Target, a bacterial ChrR-like cupin domain-containing protein: MAREPQGGTVMTEISINSADLPWERAENYPDGTMRKTLRKDSSGNPLTMLLKLPPGFAMDEHSHVVTEHHYLLEGEYEVKGEIFRAGQYHLISQHTDHGPFRSANGALLLVIWES

Starting binder, a 126-residue nanobody: QVQLVESGGGLVQPGGSLRLSCAASGSTSRDYIRGWYRQAPGKQRELVAHITYEGRTHYADSVKGRFTISRDNAKNTVYLQMNSLKPEDTAVYYCNERRGGGGPGGIIWKDGDDSWGQGTQVTVSS

The two are predicted to dock like this:
Amino acid sequence: MAREPQGGTVMTEISINSADLPWERAENYPDGTMRKTLRKDSSGNPLTMLLKLPPGFAMDEHSHVVTEHHYLLEGEYEVKGEIFRAGQYHLISQHTDHGPFRSANGALLLVIWES
Amino acid sequence: QVQLVESGGGLVQPGGSLRLSCAASGSTSRDYIRGWYRQAPGKQRELVAHITYEGRTHYADSVKGRFTISRDNAKNTVYLQMNSLKPEDTAVYYCNERRGGGGPGGIIWKDGDDSWGQGTQVTVSS
Repeated sequence: MAREPQGGTVMTEISINSADLPWERAENYPDGTMRKTLRKDSSGNPLTMLLKLPPGFAMDEHSHVVTEHHYLLEGEYEVKGEIFRAGQYHLISQHTDHGPFRSANGALLLVIWES
Repeated sequence: QVQLVESGGGLVQPGGSLRLSCAASGSTSRDYIRGWYRQAPGKQRELVAHITYEGRTHYADSVKGRFTISRDNAKNTVYLQMNSLKPEDTAVYYCNERRGGGGPGGIIWKDGDDSWGQGTQVTVSS
């Protein structure tokens, strides 16, 4: 039996109804942006969250140090003149610029980062 | 405004090693990405490696397995250990810091302010 070096945790089921979680200020995002964290890494950083964009949301072009997945659950947002509505999925590879983002009426996204 | 001072460059034979250091002063922020870029004559500056305050690293494909970036947050210093050096690694190496890299997903603003060191020459020749 081959053993791998111990470097991670044993994966278990995570089952959370987001309705049971309070909204929190989304640090590092424009004012009024709220989040609910569903999954964290071993250092406590979010890996999966709901992100609630307020009406009038605007976020400048940026990238991330990890690959990001977006799924638009409600509302809409605009990027470079193209409007996206509920059902839209985006995968943004690490260090890939995306945005700028606008959401006139707000939106709700599921956001997942690969670790 | 952060000030970055590089050291550790020099002349080395192919297959050799060098360790670069980048000491930062004037900044106490934990919200940083600090790393190394290089520029060979007549070429565009390219990313070599970077590290966040939390220790998350990223390497250019051309240096993976040969270079290791690390940090000592107590000394506000970032290091680049360069092993198995090749002539194509010859360049001026610049330390860079920008705000970001912390929090969920490690945000990096495209138009955010950067701080750059003065550069240190690395020359790999037989």

The site was mostly loops. It centred on the target's stretch from M59 to V66, with N28, Y29, N45, P46, H95, D97 and the strand residue W113 around it. The nanobody's CDR3 ran along that stretch, hydrogen bonding backbone to backbone with the target's V65, S63 and E61, while CDR2 met the target's V66 and H95. Numbering is sequential along each chain, with no antibody scheme applied.

All structures and binding outcomes here are computed predictions, and none was measured. Each mutant was compared with the baseline, the best design up to that point.

## Positions 107 and 108

The first mutant combined I to N at position 107 with I to Y at position 108, both in CDR3, and it ranked worse. The binder's I107 had rested against the target's N28, Y29, H62 and H64, while I108 touched the target's V65 and paired its backbone with S63. The mutant could not be placed reliably. Losing these aliphatic side chains is a plausible cause, though their effects cannot be separated.

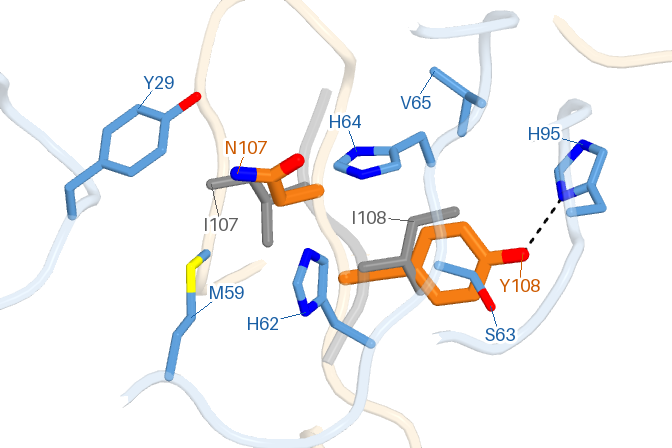
I to N at 107 and I to Y at 108 near the target's Y29, H62, S63 and V65, with old side chains gray, new ones orange and target residues blue. In every panel, a dashed line is a polar contact in that particular model; the text goes by what most predictions agree on, which may be fewer bonds.

## Histidine at 110

Replacing K with H at position 110 ranked worse. The lysine had formed a salt bridge and a backbone hydrogen bond with the target's E61, and also touched D97. Histidine is shorter and mostly neutral, so it probably suited this acidic patch less well. The predicted pose became uncertain.

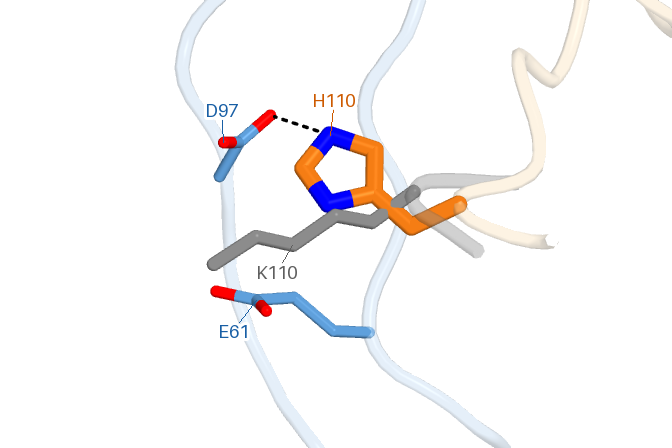
K to H at position 110, with the target's E61 and D97.

## Proline at 108

With I to P at position 108, the design ranked worse and had no dependable pose. Proline lacks an amide hydrogen and restricts the backbone, which may have disturbed the pairing with the target's S63. It also removed the isoleucine side chain that lay against the target's V65.

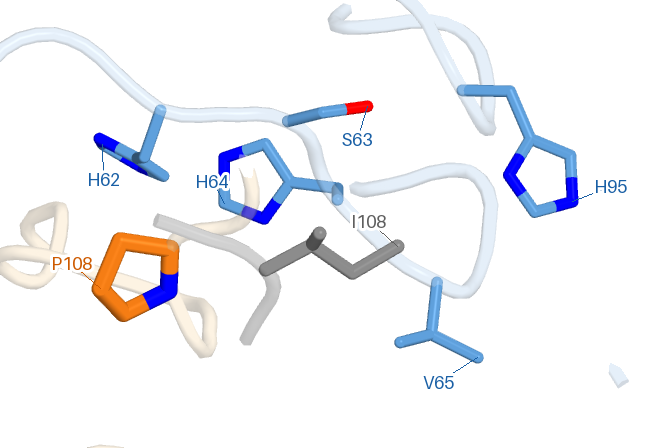
I to P at position 108, with the target's S63, H64 and V65.

## Asparagine at 56

In CDR2, R to N at position 56 ranked about the same, so the baseline stayed. The arginine had leaned on the target's V66, whereas the asparagine made no lasting contact with the target. That contact apparently contributed little.

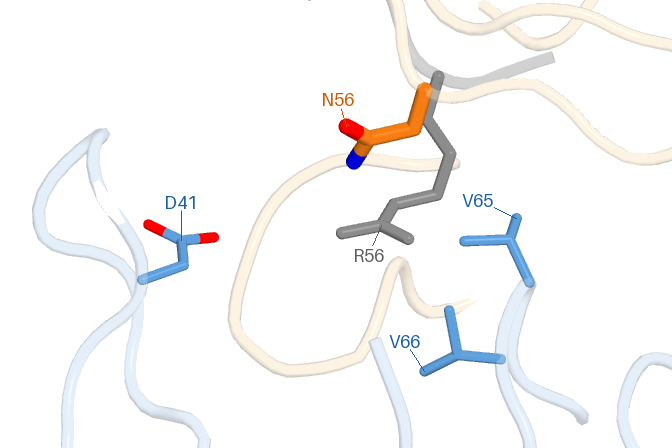
R to N at position 56, with the target's D41, V65 and V66.

## Positions 104 and 105

Together, P to D at position 104 and G to L at position 105 ranked worse. The binder's P104 had sat against the target's P46 and W113, and the backbone of G105 had hydrogen bonded to the target's H64 and V65. No trustworthy pose emerged for the mutant. Either a charge beside nonpolar rings or added bulk at the glycine could have been responsible.

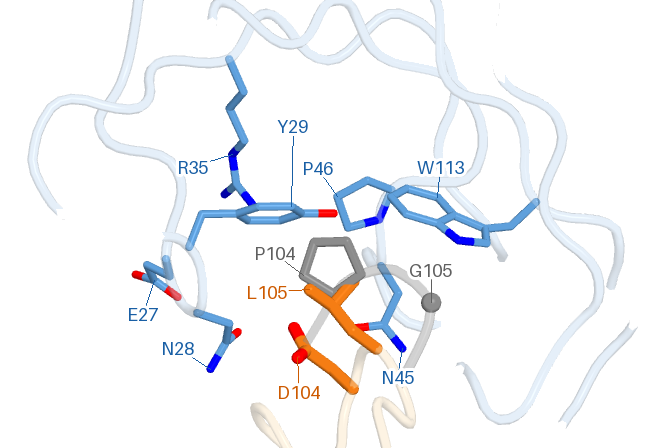
P to D at 104 and G to L at 105, laid onto the baseline's pose, with the target's Y29, P46 and W113.

## Methionine at 56

Changing R to M at position 56 ranked better, and this mutant became the baseline. Where arginine had rested on the target's V66, methionine only grazed the target's L47 and V66. An uncharged side chain might suit those neighbours, but such light contacts do not explain the gain.

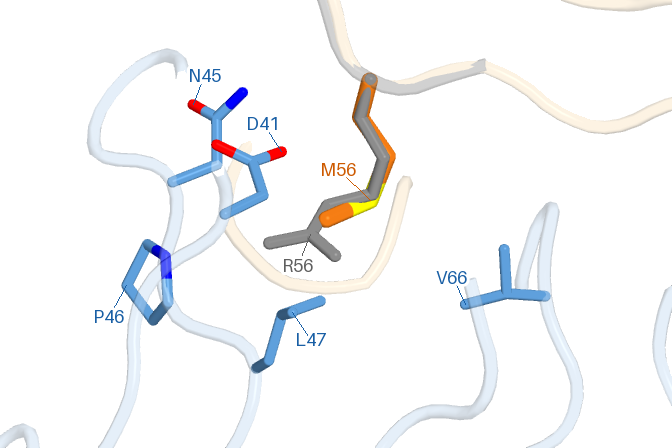
R to M at position 56, with the old binder laid onto the new pose near the target's L47 and V66.

## Phenylalanine at 106

G to F at position 106 ranked better and was carried forward. Glycine had offered only a backbone hydrogen bond to the target's V65. Phenylalanine kept that bond and laid its ring against the target's N45 and V65, probably covering surface that had been left open.

Elsewhere, the binder's Y37 gained a hydrogen bond to the target's H95, and the backbone of its T57 gained one to N45. The binder's H58 lost a hydrogen bond to the target's Q94 and came to rest on V66.

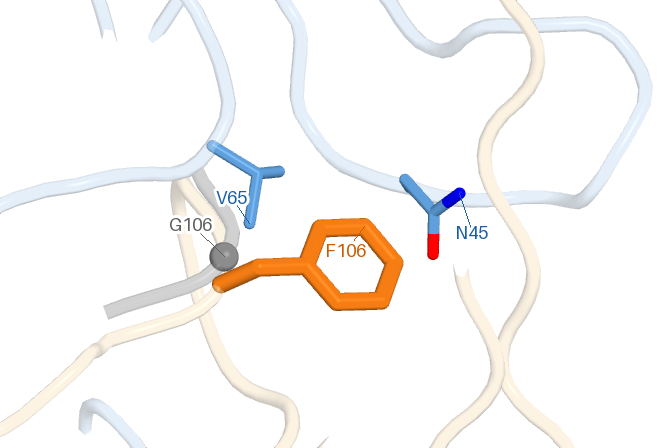
G to F at position 106, with the target's N45 and V65.

## Positions 32 and 54

A mutant pairing Y to R at position 32, in CDR1, with E to D at position 54, in CDR2, ranked worse. Neither position touched the target consistently before or after. The bond from the binder's T57 backbone to the target's N45 disappeared, which suggests an indirect effect, but the cause is unclear.

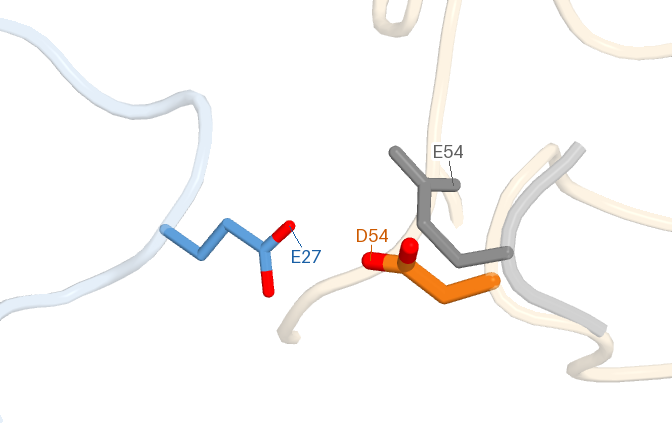
E to D at position 54, with the target's E27.

## Glycine at 104

P to G at position 104 ranked better and joined M56 and F106 in the baseline. The proline had been nestled among the target's Y29, R35, P46, M49 and W113, with a backbone hydrogen bond to Y29. Glycine gave these up, and its backbone bonded to the target's N45 and H64 instead. Its flexibility may have let the loop settle more comfortably.

The binder's M56 also came against the target's N45. Meanwhile, the binder's Y37 lost its bond to the target's H95, G105 lost its bond to H64, and H58 left V66.

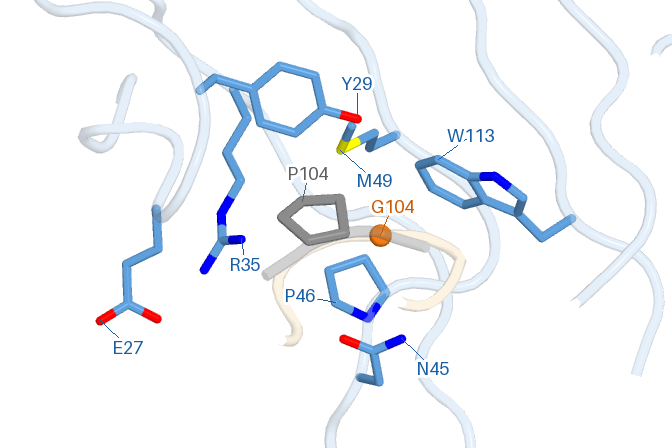
P to G at position 104, with the target's Y29, R35, N45, P46 and W113.

## Glutamate at 105

The design ranked far worse with G to E at position 105. The glutamate looked well connected, touching the target's Y29, P46 and W113, forming a salt bridge with R35 and bonding through its backbone to H64. However, the glycine's backbone pairing with the target's V65 was gone. Making room for a side chain probably pulled the loop out of that pairing, at a cost the new contacts could not repay.

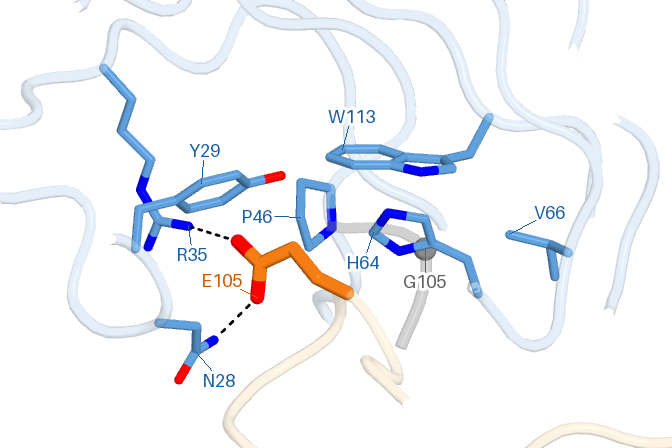
G to E at position 105, with the target's Y29, R35, P46, H64 and W113.

## Arginine at 56

Going back from M to R at position 56 left the ranking about level, and methionine stayed. Methionine had simply rested on the target's N45. Arginine made a salt bridge with the target's E27 and hydrogen bonds to N45 and the G44 backbone, but it also came close to the positively charged R35. Attraction and repulsion may have cancelled, and methionine's earlier advantage evidently depended on the surrounding design.

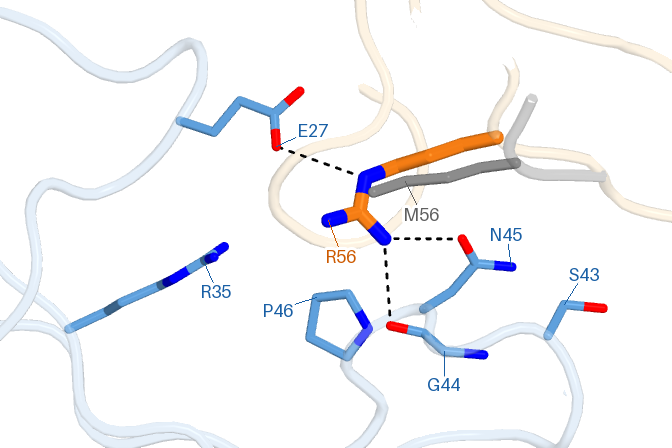
M to R at position 56, with the target's E27, R35, G44 and N45.

## Positions 104 and 108

Combining G to P at position 104 with I to T at position 108 ranked far worse. Proline regained its place among the target's Y29, R35, P46, M49 and W113, at the expense of glycine's bonds to N45 and H64. Threonine kept the backbone pairing with the target's S63 and added another hydrogen bond to it, but lost the contact with V65, as did the binder's H58. Proline had already ranked below glycine, so threonine's share of the drop is unknown.

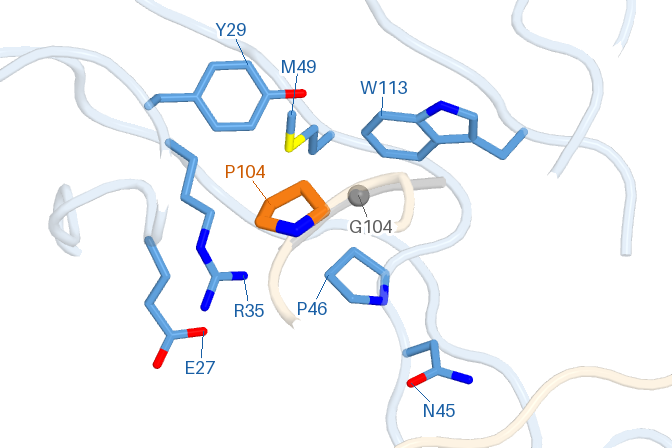
G to P at position 104, with the target's Y29, R35, P46, M49 and W113.

## Positions 106 and 110

F to K at position 106, made alongside K to T at position 110, ranked far worse. The mutant had no reliable pose. It lacked both the ring that had covered the target's N45 and V65 and the lysine that had paired with E61. Earlier single replacements had favored both of those residues, so each loss may have contributed.

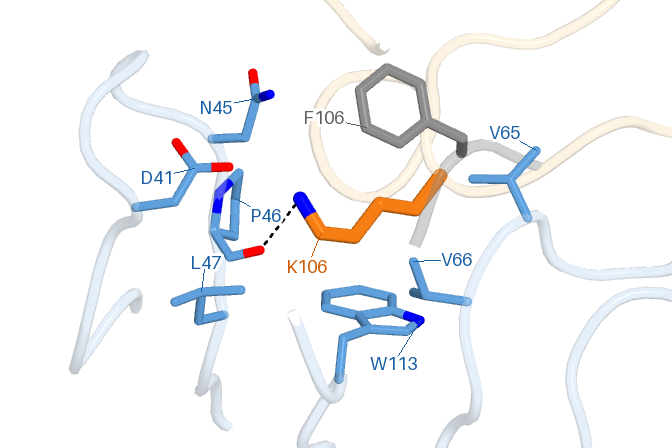
F to K at position 106, with the target's N45, V65 and V66.

## Positions 101 and 105

Next came G to V at position 101 and G to A at position 105, which together ranked far worse. The binder's G101 had only brushed the target's N28, while G105 had paired with the V65 backbone. The new pose was too uncertain to interpret. Even a methyl group may be too much at 105, although the valine could also have been at fault.

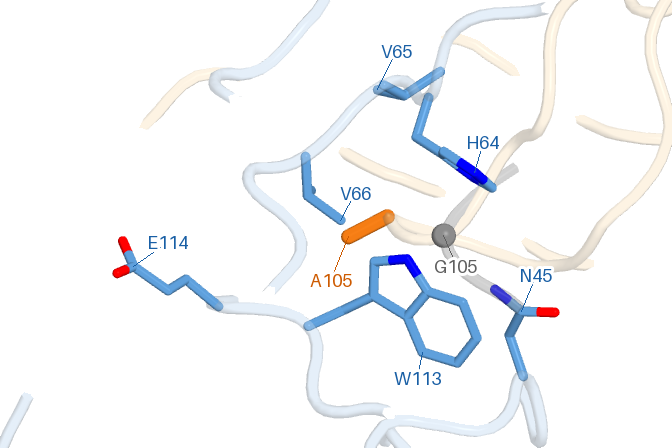
G to A at position 105, laid onto the baseline's pose, with the target's H64, V65 and W113.

## Phenylalanine at 105

On its own, G to F at position 105 ranked far worse and could not be placed with confidence. Aromatic and acidic side chains had now each lost ground here. The likeliest reading is that pairing with the target's V65 needed glycine's small size or its backbone freedom.

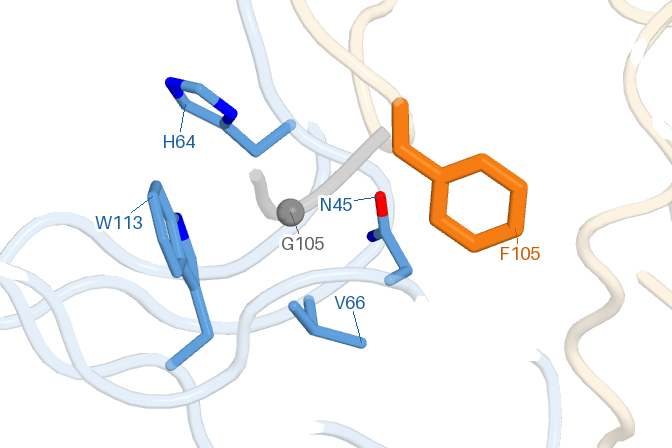
G to F at position 105, laid onto the baseline's pose, with the target's N45, H64, V66 and W113.

## Alanine at 104

G to A at position 104 ranked worse. Alanine touched the target's Y29 and W113 and kept the backbone bond to H64, but lost the one to N45. The binder's H58 and I107 also gained contacts, with the target's V66 and H64 respectively. As with proline, backbone freedom seems to have mattered more than added nonpolar contact.

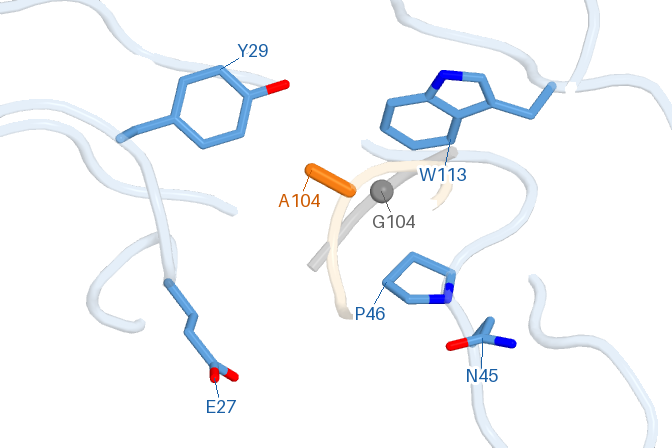
G to A at position 104, with the target's Y29, N45, P46 and W113.

## Leucine at 108

The conservative replacement of I with L at position 108 ranked worse. Both residues paired with the backbone of the target's S63 and lay against V65, so the contacts do not account for the difference. Isoleucine branches closer to the backbone and favors an extended chain, which may have helped it here.

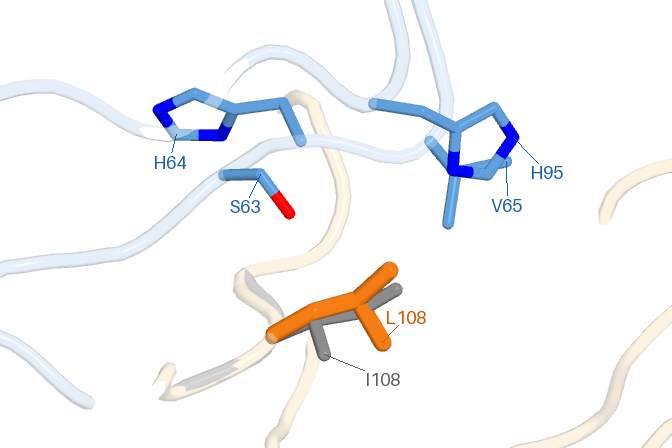
I to L at position 108, with the target's S63, H64 and V65.

## Positions 58 and 101

H to Y at position 58, in CDR2, together with G to N at position 101, in CDR3, ranked far better and became the baseline. Histidine had touched the target's V65, and the larger tyrosine ring covered both V65 and V66. Asparagine sat firmly against the target's N28, which glycine had only skimmed. Either or both could explain the gain.

The interface also shifted around them. The binder's framework residue L47 reached the target's V65, and the G104 backbone gained hydrogen bonds to the target's Y29 and W113. The binder's G102 and I107 lost their contacts with the target's N28, and F106 lost its backbone pairing with V65.

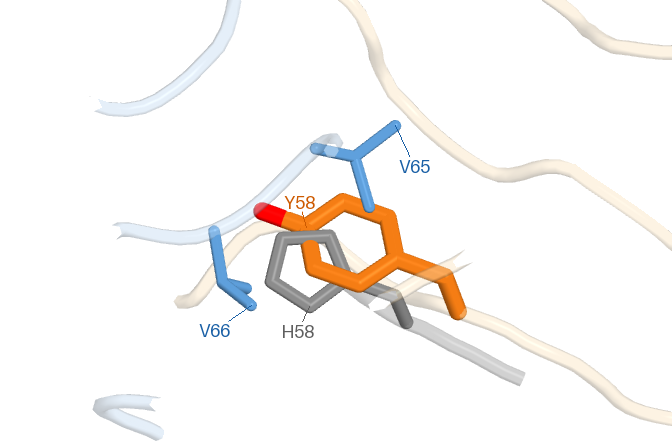
H to Y at position 58, with the target's V65 and V66.

## The resulting design

That mutant was the best overall. It carried M56, Y58, N101, G104 and F106, ranked far better than the starting nanobody and had a confidently predicted interface.

Final sequence: QVQLVESGGGLVQPGGSLRLSCAASGSTSRDYIRGWYRQAPGKQRELVAHITYEGMTYYADSVKGRFTISRDNAKNTVYLQMNSLKPEDTAVYYCNERRGNGGGGFIIWKDGDDSWGQGTQVTVSS

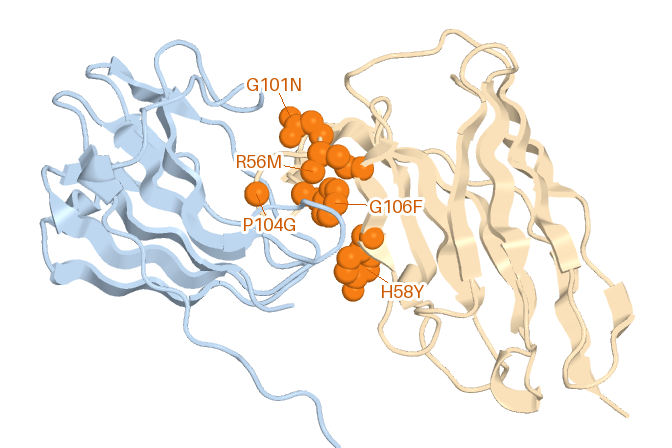
The final complex, with the target pale blue, the binder pale orange and the side chains that differ from the start as orange spheres.

## What this target wants

The predictions favor a CDR3 that follows the target's backbone, with the binder's G105, I108 and K110 pairing with the target's V65, S63 and E61. They favor glycine at both 104 and 105, where every alternative tried ranked lower, even when it made more contacts.

They also favor nonpolar and aromatic cover around the target's V65, supplied by the binder's F106, I108 and Y58 with help from L47 and H50. At 110, the preference is for lysine beside the target's acidic E61 and D97. The binder's I107 and W109 lay against the target's M59 and H62, though neither was tested alone. Y58 and N101 were favored as a pair, while position 56 was fairly tolerant.

The changes to avoid, by these predictions, are side chains at 104 or 105, proline or even leucine at 108, and loss of the positive charge at 110. New salt bridges at 56 and 105 brought no predicted gain, so keeping the loop's backbone fit appears to come first.